User: My target is a MATH domain-containing protein from a flowering plant, and my binder is an antibody Fv.

Target: MSDSKVETISRLAQWRIDNFGPCTYRRSESFKVGLWNWHLSIEKNRYLYVRLFPEPGRVLKDQFPIAKFVVRVSNVGVNRRNYVSPVHERLLRTNEDFVWPVESNFQGRFIIDVEFLDLKLCPLNVSTYRESHVSVPFNAVGFTV

Starting design: VH: DVQLQESGPSLVKPSQTLSLTCSVTGDSITSNDWSWIRKFPGNRLEYMGYVKKDGDTYYNPSLKSRISITRDTSKNQYYLDLNSVTTEDTATYYCANDSLVYWGQGTLVTVSA VL: DIVLTQSPATLSVTPGNSVSLSCRASQSISIALHWYQQKSHESPRLLIKFATRSVSGIPSRFSGSGSGTDFTLSINSVETEDFGMYFCQQPKVDPLTFGGGTKLEIK

This is the structural model for those sequences.
Amino acid sequence: MSDSKVETISRLAQWRIDNFGPCTYRRSESFKVGLWNWHLSIEKNRYLYVRLFPEPGRVLKDQFPIAKFVVRVSNVGVNRRNYVSPVHERLLRTNEDFVWPVESNFQGRFIIDVEFLDLKLCPLNVSTYRESHVSVPFNAVGFTV
Amino acid sequence: DVQLQESGPSLVKPSQTLSLTCSVTGDSITSNDWSWIRKFPGNRLEYMGYVKKDGDTYYNPSLKSRISITRDTSKNQYYLDLNSVTTEDTATYYCANDSLVYWGQGTLVTVSA
Amino acid sequence: DIVLTQSPATLSVTPGNSVSLSCRASQSISIALHWYQQKSHESPRLLIKFATRSVSGIPSRFSGSGSGTDFTLSINSVETEDFGMYFCQQPKVDPLTFGGGTKLEIK
Repeated sequence: MSDSKVETISRLAQWRIDNFGPCTYRRSESFKVGLWNWHLSIEKNRYLYVRLFPEPGRVLKDQFPIAKFVVRVSNVGVNRRNYVSPVHERLLRTNEDFVWPVESNFQGRFIIDVEFLDLKLCPLNVSTYRESHVSVPFNAVGFTV
Repeated sequence: DVQLQESGPSLVKPSQTLSLTCSVTGDSITSNDWSWIRKFPGNRLEYMGYVKKDGDTYYNPSLKSRISITRDTSKNQYYLDLNSVTTEDTATYYCANDSLVYWGQGTLVTVSA
Repeated sequence: DIVLTQSPATLSVTPGNSVSLSCRASQSISIALHWYQQKSHESPRLLIKFATRSVSGIPSRFSGSGSGTDFTLSINSVETEDFGMYFCQQPKVDPLTFGGGTKLEIK
């Protein structure tokens, strides 16, 4: 079974990691929340670095998400450990706009959760700041700006 | 409170093996990863390597196969061995935890004939 | 190896003034950059972790900024106890590396 899939329900996304150890890097398959396809990635070199970013590729319009979210890393099993990020709110364009170093040793099997609290976009033709941000529903089928 | 203390000779002759001990208190040596770092005259710092809680090691390639880091869990100590030293190995040697937050006081080792 | 280049090599400052110390990485290290202070005859002391994150017990006059390849340590209103060596250190890629240091000295 591939551990690259992210399961989503509305504002919640969960990536189950089955066997992280031989490799120091893994990127999830894309998952849709709001208007965007997203990836999570993990990179281990002393610390576990968690990234959340919109899928790089064919975006015909430069409409990047402004996302408010929390990330959680937890182990699986009896002695549960949870590491929860602060609430983040930021413009996410590349895989370098959100990087969260987890200062605990996670190996093997664990879970990464993302809870989206708000999604917005700034339309391409905006000349005025902030008041032009448009809220985007987490299930955005048929949503247009 | 985690405390680390280096011990060993302050003078080593060229071509010999430099051997240092780090004594750890306030934490079990098997619960963490542990490092060696050295500072040369002129304030250049070099990360030498670490031993992991599972016993695996990492060594800086600049030290090639001259370095060995080992531990004795019954004594709560870990060790640095640096073979075939030259005067260029004269430095202050530090032990530290993995995150490099807790450091020993450092011990100056001079390599001289 | 990732090379960290610190500038200036020496920075002379009158106590009470503010300073900025620079560290540049030879390739992107994202936010993986720590700052250390080392005074004479002391061990290095962690000041800032992950480029911007504060460390418990460190005075608030120390702050960090930057990401990618360019990083800055700022000291607002330098005090006499702040004089000494400052090192940046990258914890992302083995072997871990340090910058060459900036000496902060009284003007």

Where is the site?

Advisor: It spans strand residues N45, Y49, R51, Y83 and V99 to P101, and loop residues R46, Y47, E96 and E103. All structures and outcomes here are computed predictions, not laboratory measurements. Binder residues carry HC or LC for heavy or light chain, numbered sequentially along each; unprefixed residues are the target's.

User: I need a binder at least as good as the parent sequence, meaning the best design so far. Does LC A32G clear that bar?

Advisor: No, it is predicted to fall short. LC A32, in CDR-L1, rests against Y49, and the glycine variant has no reliable pose. Losing the methyl group may remove packing or loosen the loop.

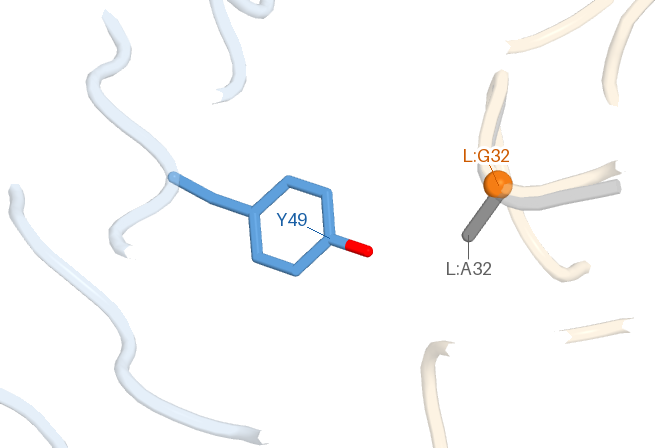
LC A32G beside Y49, with the old side chain gray, the new one orange and target residues blue. Dashes in these pictures mark polar contacts in a single prediction; the discussion ignores those that don't recur across predictions.

User: Categorise HC K53R: affinity-enhancing, affinity-reducing or affinity-neutral.

Advisor: Affinity-neutral, as modelled, so the parent sequence stays. Lysine and arginine both only graze N105 from CDR-H2, suggesting a peripheral position.

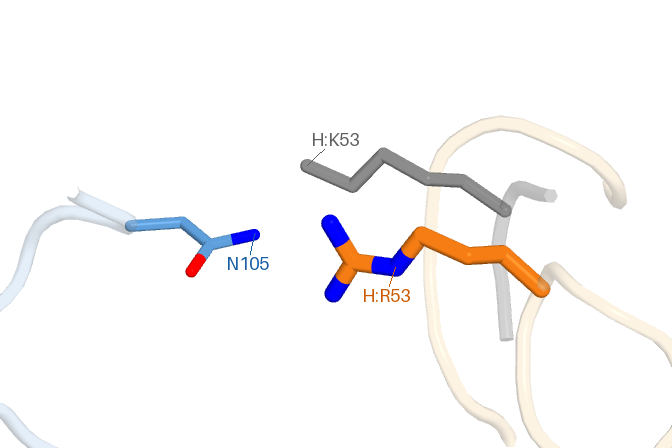
HC K53R beside target N105.

User: Does LC P91S retain, exceed or fall short of the parent sequence's binding?

Advisor: It falls short in the prediction. The CDR-L3 proline lies against Y47, while the serine variant cannot be placed confidently. Proline probably supplies both a nonpolar surface and loop rigidity.

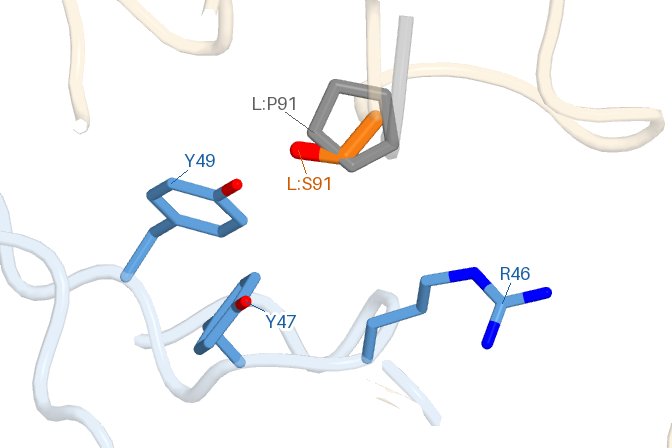
LC P91S with target R46, Y47 and Y49.

User: Is LC K49A harmful or helpful to the complex?

Advisor: Harmful, as computed. This framework lysine forms a salt bridge with E103. The variant's pose is uncertain, but alanine cannot provide that charge pairing.

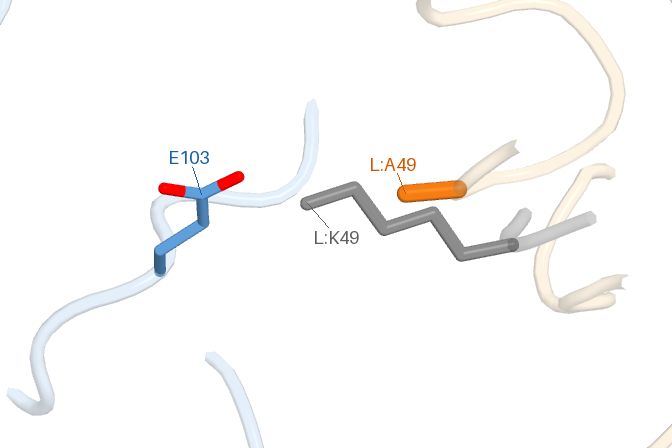
LC K49A beside target E103.

User: If we introduce LC D94Y, should we expect improvement?

Advisor: No, expect a decline. The CDR-L3 aspartate pairs with the positive R46, and no dependable pose emerges with tyrosine. Lost charge, added bulk or both could be responsible.

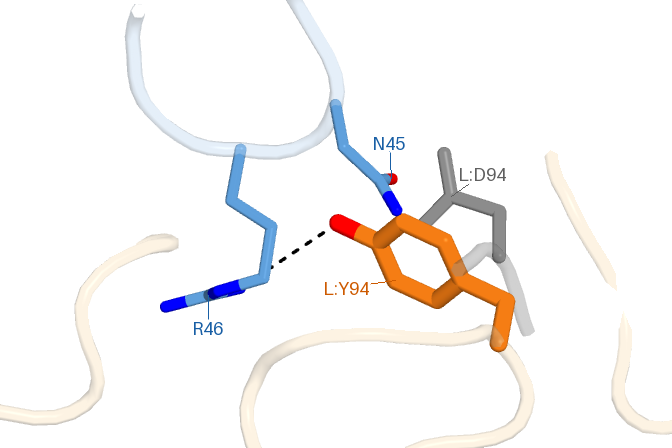
LC D94Y with target N45 and R46.

User: Is LC A32F at least as good as the parent sequence?

Advisor: No, it is predicted to fall short. Alanine touches Y49, whereas the phenylalanine variant has no settled placement. With glycine also worse, neither trimming this side chain nor simply adding nonpolar bulk seems useful.

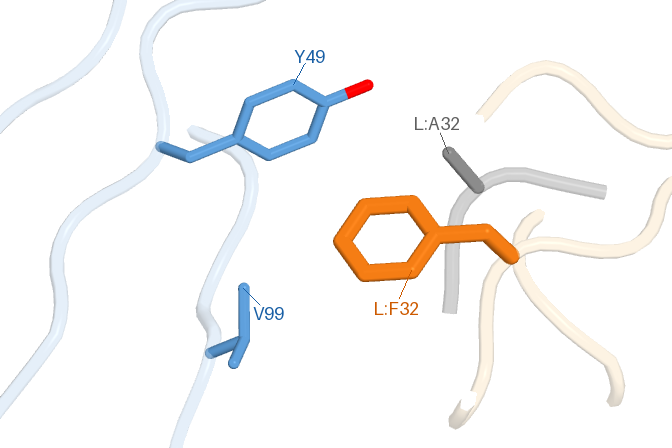
LC A32F with target Y49 and V99.

User: How would you categorise LC S30D together with LC R53Q?

Advisor: Affinity-reducing, by prediction. LC S30 in CDR-L1 hydrogen-bonds to E96, and LC R53 in CDR-L2 contacts P101 and salt-bridges E103. The new contacts are unresolved. Aspartate might repel E96 and glutamine gives up a charge pair, but this round cannot separate the substitutions.

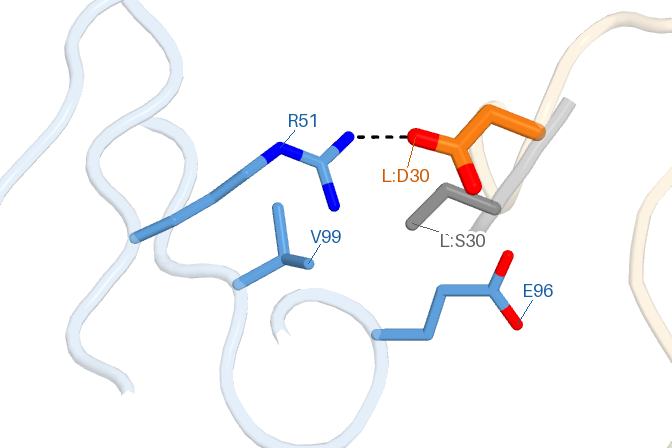
LC S30D with target R51, E96 and V99.

User: Determine whether HC D98A retains, exceeds or falls short of the parent sequence's binding.

Advisor: Its computed binding falls short. HC D98, in CDR-H3, holds R46 through packing, a salt bridge and a backbone hydrogen bond. The alanine variant lacks a trustworthy pose, plausibly because R46 loses an acidic partner.

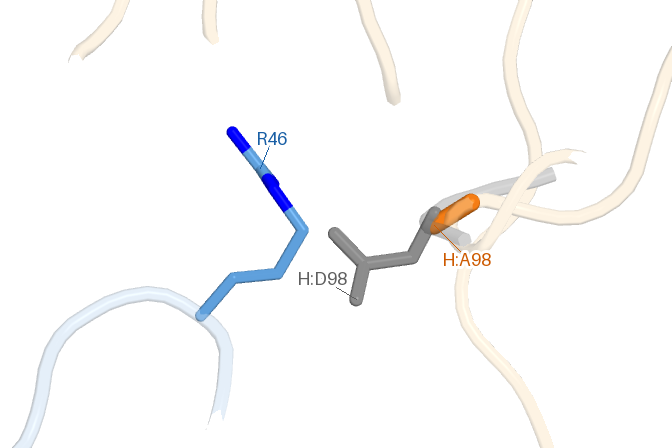
HC D98A beside target R46.

User: Does LC K49R help or harm the complex?

Advisor: It is predicted to harm it. Arginine keeps the charge that pairs with E103, yet yields no clear pose. Since alanine also loses ground, lysine's shape may matter alongside its charge.

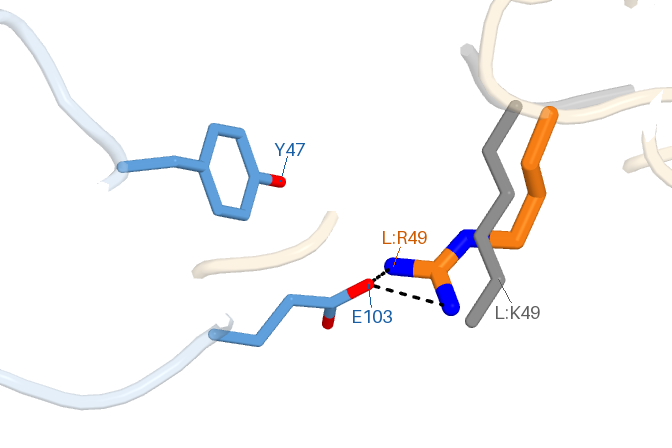
LC K49R with target Y47 and E103.

User: Should we expect LC K92L to improve the binder?

Advisor: Yes, improvement is expected, and this becomes the parent sequence. The CDR-L3 lysine salt-bridges E43 and makes a backbone hydrogen bond to N45, but sits near the positive R51. Leucine trades these for packing against Y49, perhaps also relieving repulsion. Nearby, LC S30 leaves E96 to touch V99 and hydrogen-bond to its backbone, while LC I31 shifts from V99 to W100.

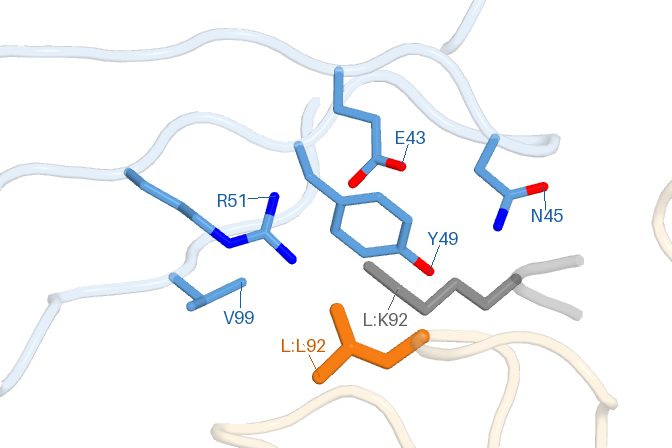
LC K92L with target E43, N45, Y49, R51 and V99.

User: Does LC R53L clear the bar this parent sequence sets?

Advisor: No, it is predicted to fall far short. LC R53 now only brushes Y83, W100 and P101, and the leucine variant cannot be positioned reliably. Such light contacts do not explain so large a loss.

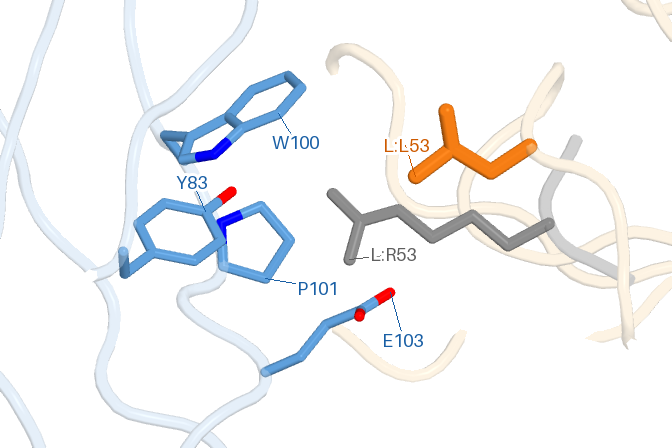
LC R53L with target Y83, W100, P101 and E103.

User: Which affinity category fits HC S99K?

Advisor: Affinity-enhancing, as modelled, so it joins LC K92L in the parent sequence. The CDR-H3 serine contacts Y47, while lysine lies against R46 as well. Its longer side chain probably covers more of this target loop, outweighing a lost hydrogen bond between LC H34 and Y47.

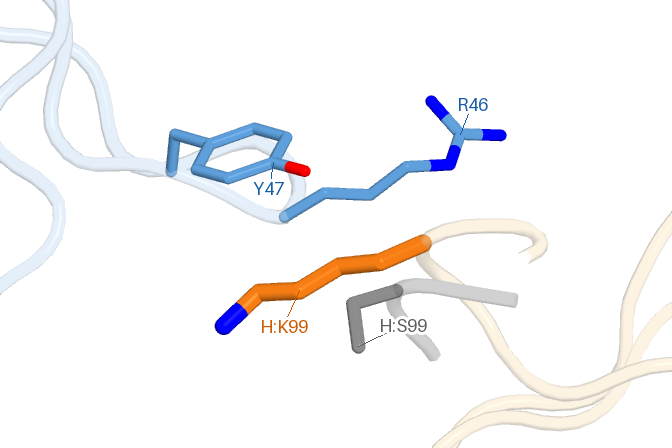
HC S99K with target R46 and Y47.

User: Does HC D98N plus LC A32R retain, exceed or fall short of that binding?

Advisor: It falls far short in the prediction. Beforehand, HC D98 makes a backbone hydrogen bond to R46, and LC A32 has no persistent contact. Afterwards the pose is uncertain, and this round alone cannot assign the loss to either substitution.

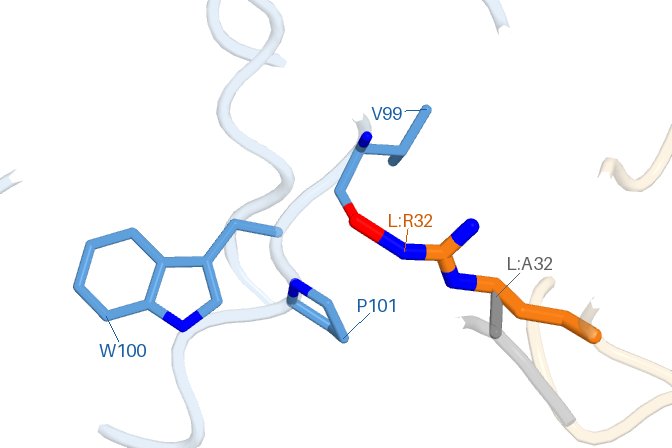
LC A32R with target V99, W100 and P101.

User: Is LC A32R alone harmful or helpful?

Advisor: Very harmful, as computed. Where alanine has no steady partner, arginine reaches Y49 and salt-bridges E96, though close to the like-charged R51. LC H34, LC F50 and LC R53 gain contacts with Y47, Y49 and P101 respectively. However, R46 loses its hydrogen bond from HC Y47 and its packing with HC Y50 and HC K99. The light chain's gains may come at the expense of the heavy chain's grip.

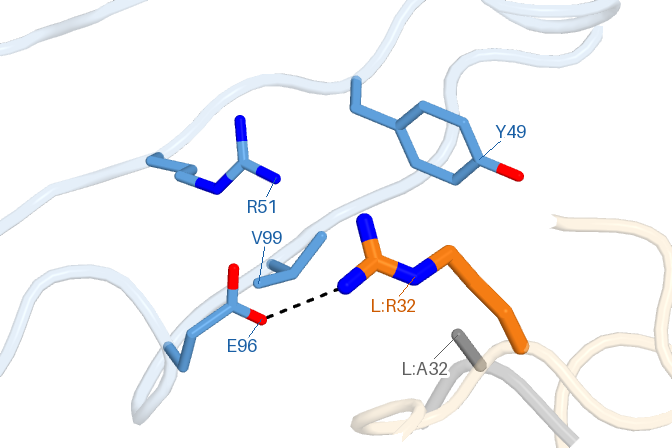
LC A32R with target Y49, R51, E96 and V99.

User: If we introduce HC K99T and LC S30D, should the binder improve?

Advisor: No, expect a decline. Threonine still touches R46 and Y47. Aspartate keeps serine's V99 contacts and adds a salt bridge to R90, and LC H34 regains its hydrogen bond to Y47. These contacts leave the decline unexplained, and neither substitution is isolated.

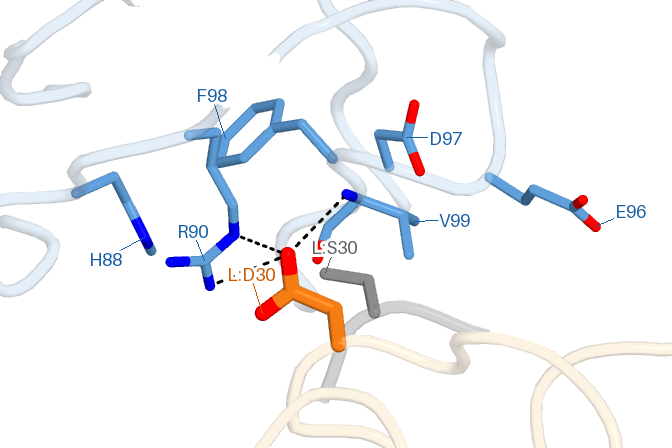
LC S30D with target H88, R90, E96, D97, F98 and V99.

User: I need to at least match the parent sequence. Does LC A32R with LC L92K manage that?

Advisor: Yes, it is predicted to surpass it, and both substitutions carry forward. Unlike alanine, LC R32 lies against Y49 and V99 and salt-bridges E96, despite R51 nearby. The restored LC K92 gives up leucine's packing against Y49 and V99 and makes a backbone hydrogen bond to N45.

HC K99 gains a hydrogen bond to the R46 backbone, LC S30 moves its hydrogen bond from the backbone of V99 to that of E96, and LC F50 meets Y49. HC Y50 loses contact with R46, and LC P91 loses a backbone hydrogen bond to Y49.

Arginine thus fares very differently depending on LC position 92. Possibly it competes with leucine for the surface around Y49 and V99, which lysine leaves free.

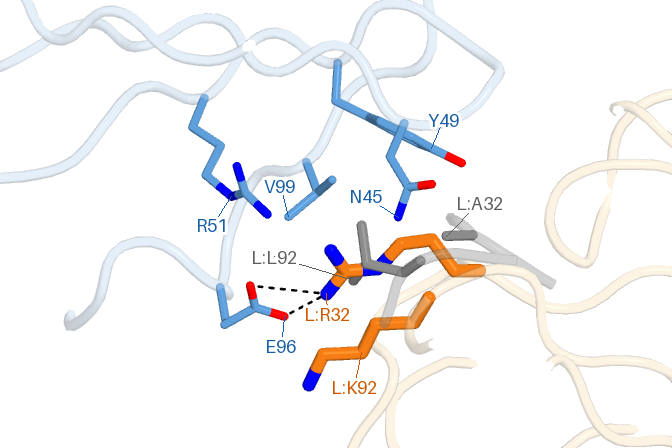
LC L92K and LC A32R with target N45, Y49, R51, E96 and V99.

User: Categorise LC R32K combined with LC L96I.

Advisor: Strongly affinity-reducing, by prediction. Lysine stays against Y49 and near R51, but loses V99 and pairs with E43 instead of E96. In CDR-L3, isoleucine touches R46 as leucine does. LC I31 gains packing with V99 and LC R53 with E103, but R46 loses the HC Y47 hydrogen bond and HC K99 packing, and LC S30 releases the E96 backbone. A looser hold on R46 and E96 may explain the drop, though either substitution could cause it.

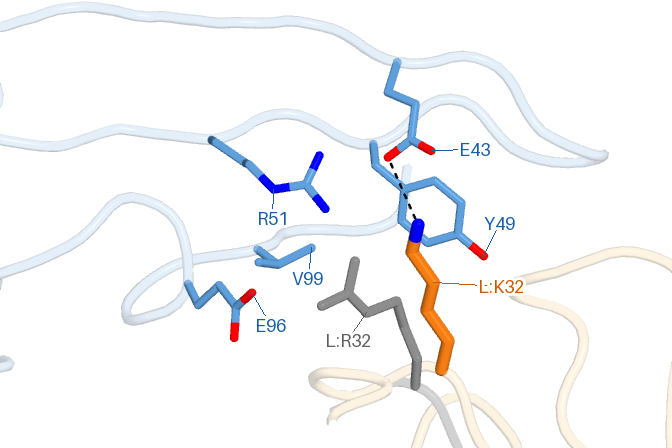
LC R32K with target E43, Y49, R51, E96 and V99.

User: Which design is best overall?

Advisor: The one carrying HC S99K and LC A32R, with LC K92 back as it starts. Its predicted binding is far better than the starting design's, and its interface is modelled with confidence.

Final design: VH: DVQLQESGPSLVKPSQTLSLTCSVTGDSITSNDWSWIRKFPGNRLEYMGYVKKDGDTYYNPSLKSRISITRDTSKNQYYLDLNSVTTEDTATYYCANDKLVYWGQGTLVTVSA VL: DIVLTQSPATLSVTPGNSVSLSCRASQSISIRLHWYQQKSHESPRLLIKFATRSVSGIPSRFSGSGSGTDFTLSINSVETEDFGMYFCQQPKVDPLTFGGGTKLEIK

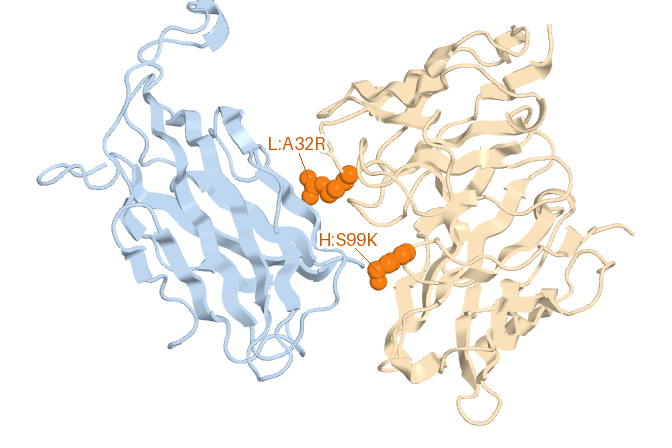
The whole final complex, with the target pale blue, the binder pale orange and side chains that differ from the start as orange spheres.

User: What does this target want from a binder?

Advisor: The predictions favor surrounding R46 with acidic side chains at HC D98 and LC D94, a hydrogen bond from HC Y47, and packing from LC L96 and the long HC K99. The target's Y47, Y49 and P101 suit nonpolar partners, notably the aromatic LC F50, with LC I31 against P101 and proline kept at LC position 91.

The acidic residues favor particular positive partners: LC K49 and LC R53 for E103, and LC R32 for E96, provided LC position 92 holds lysine rather than leucine.

The predictions argue against removing those charges, placing glycine or phenylalanine at LC position 32, or treating lysine and arginine as interchangeable. Serine is the safer choice at LC position 30, although aspartate appears only in paired substitutions. Above all, they disfavor gaining a salt bridge elsewhere while loosening the hold on R46.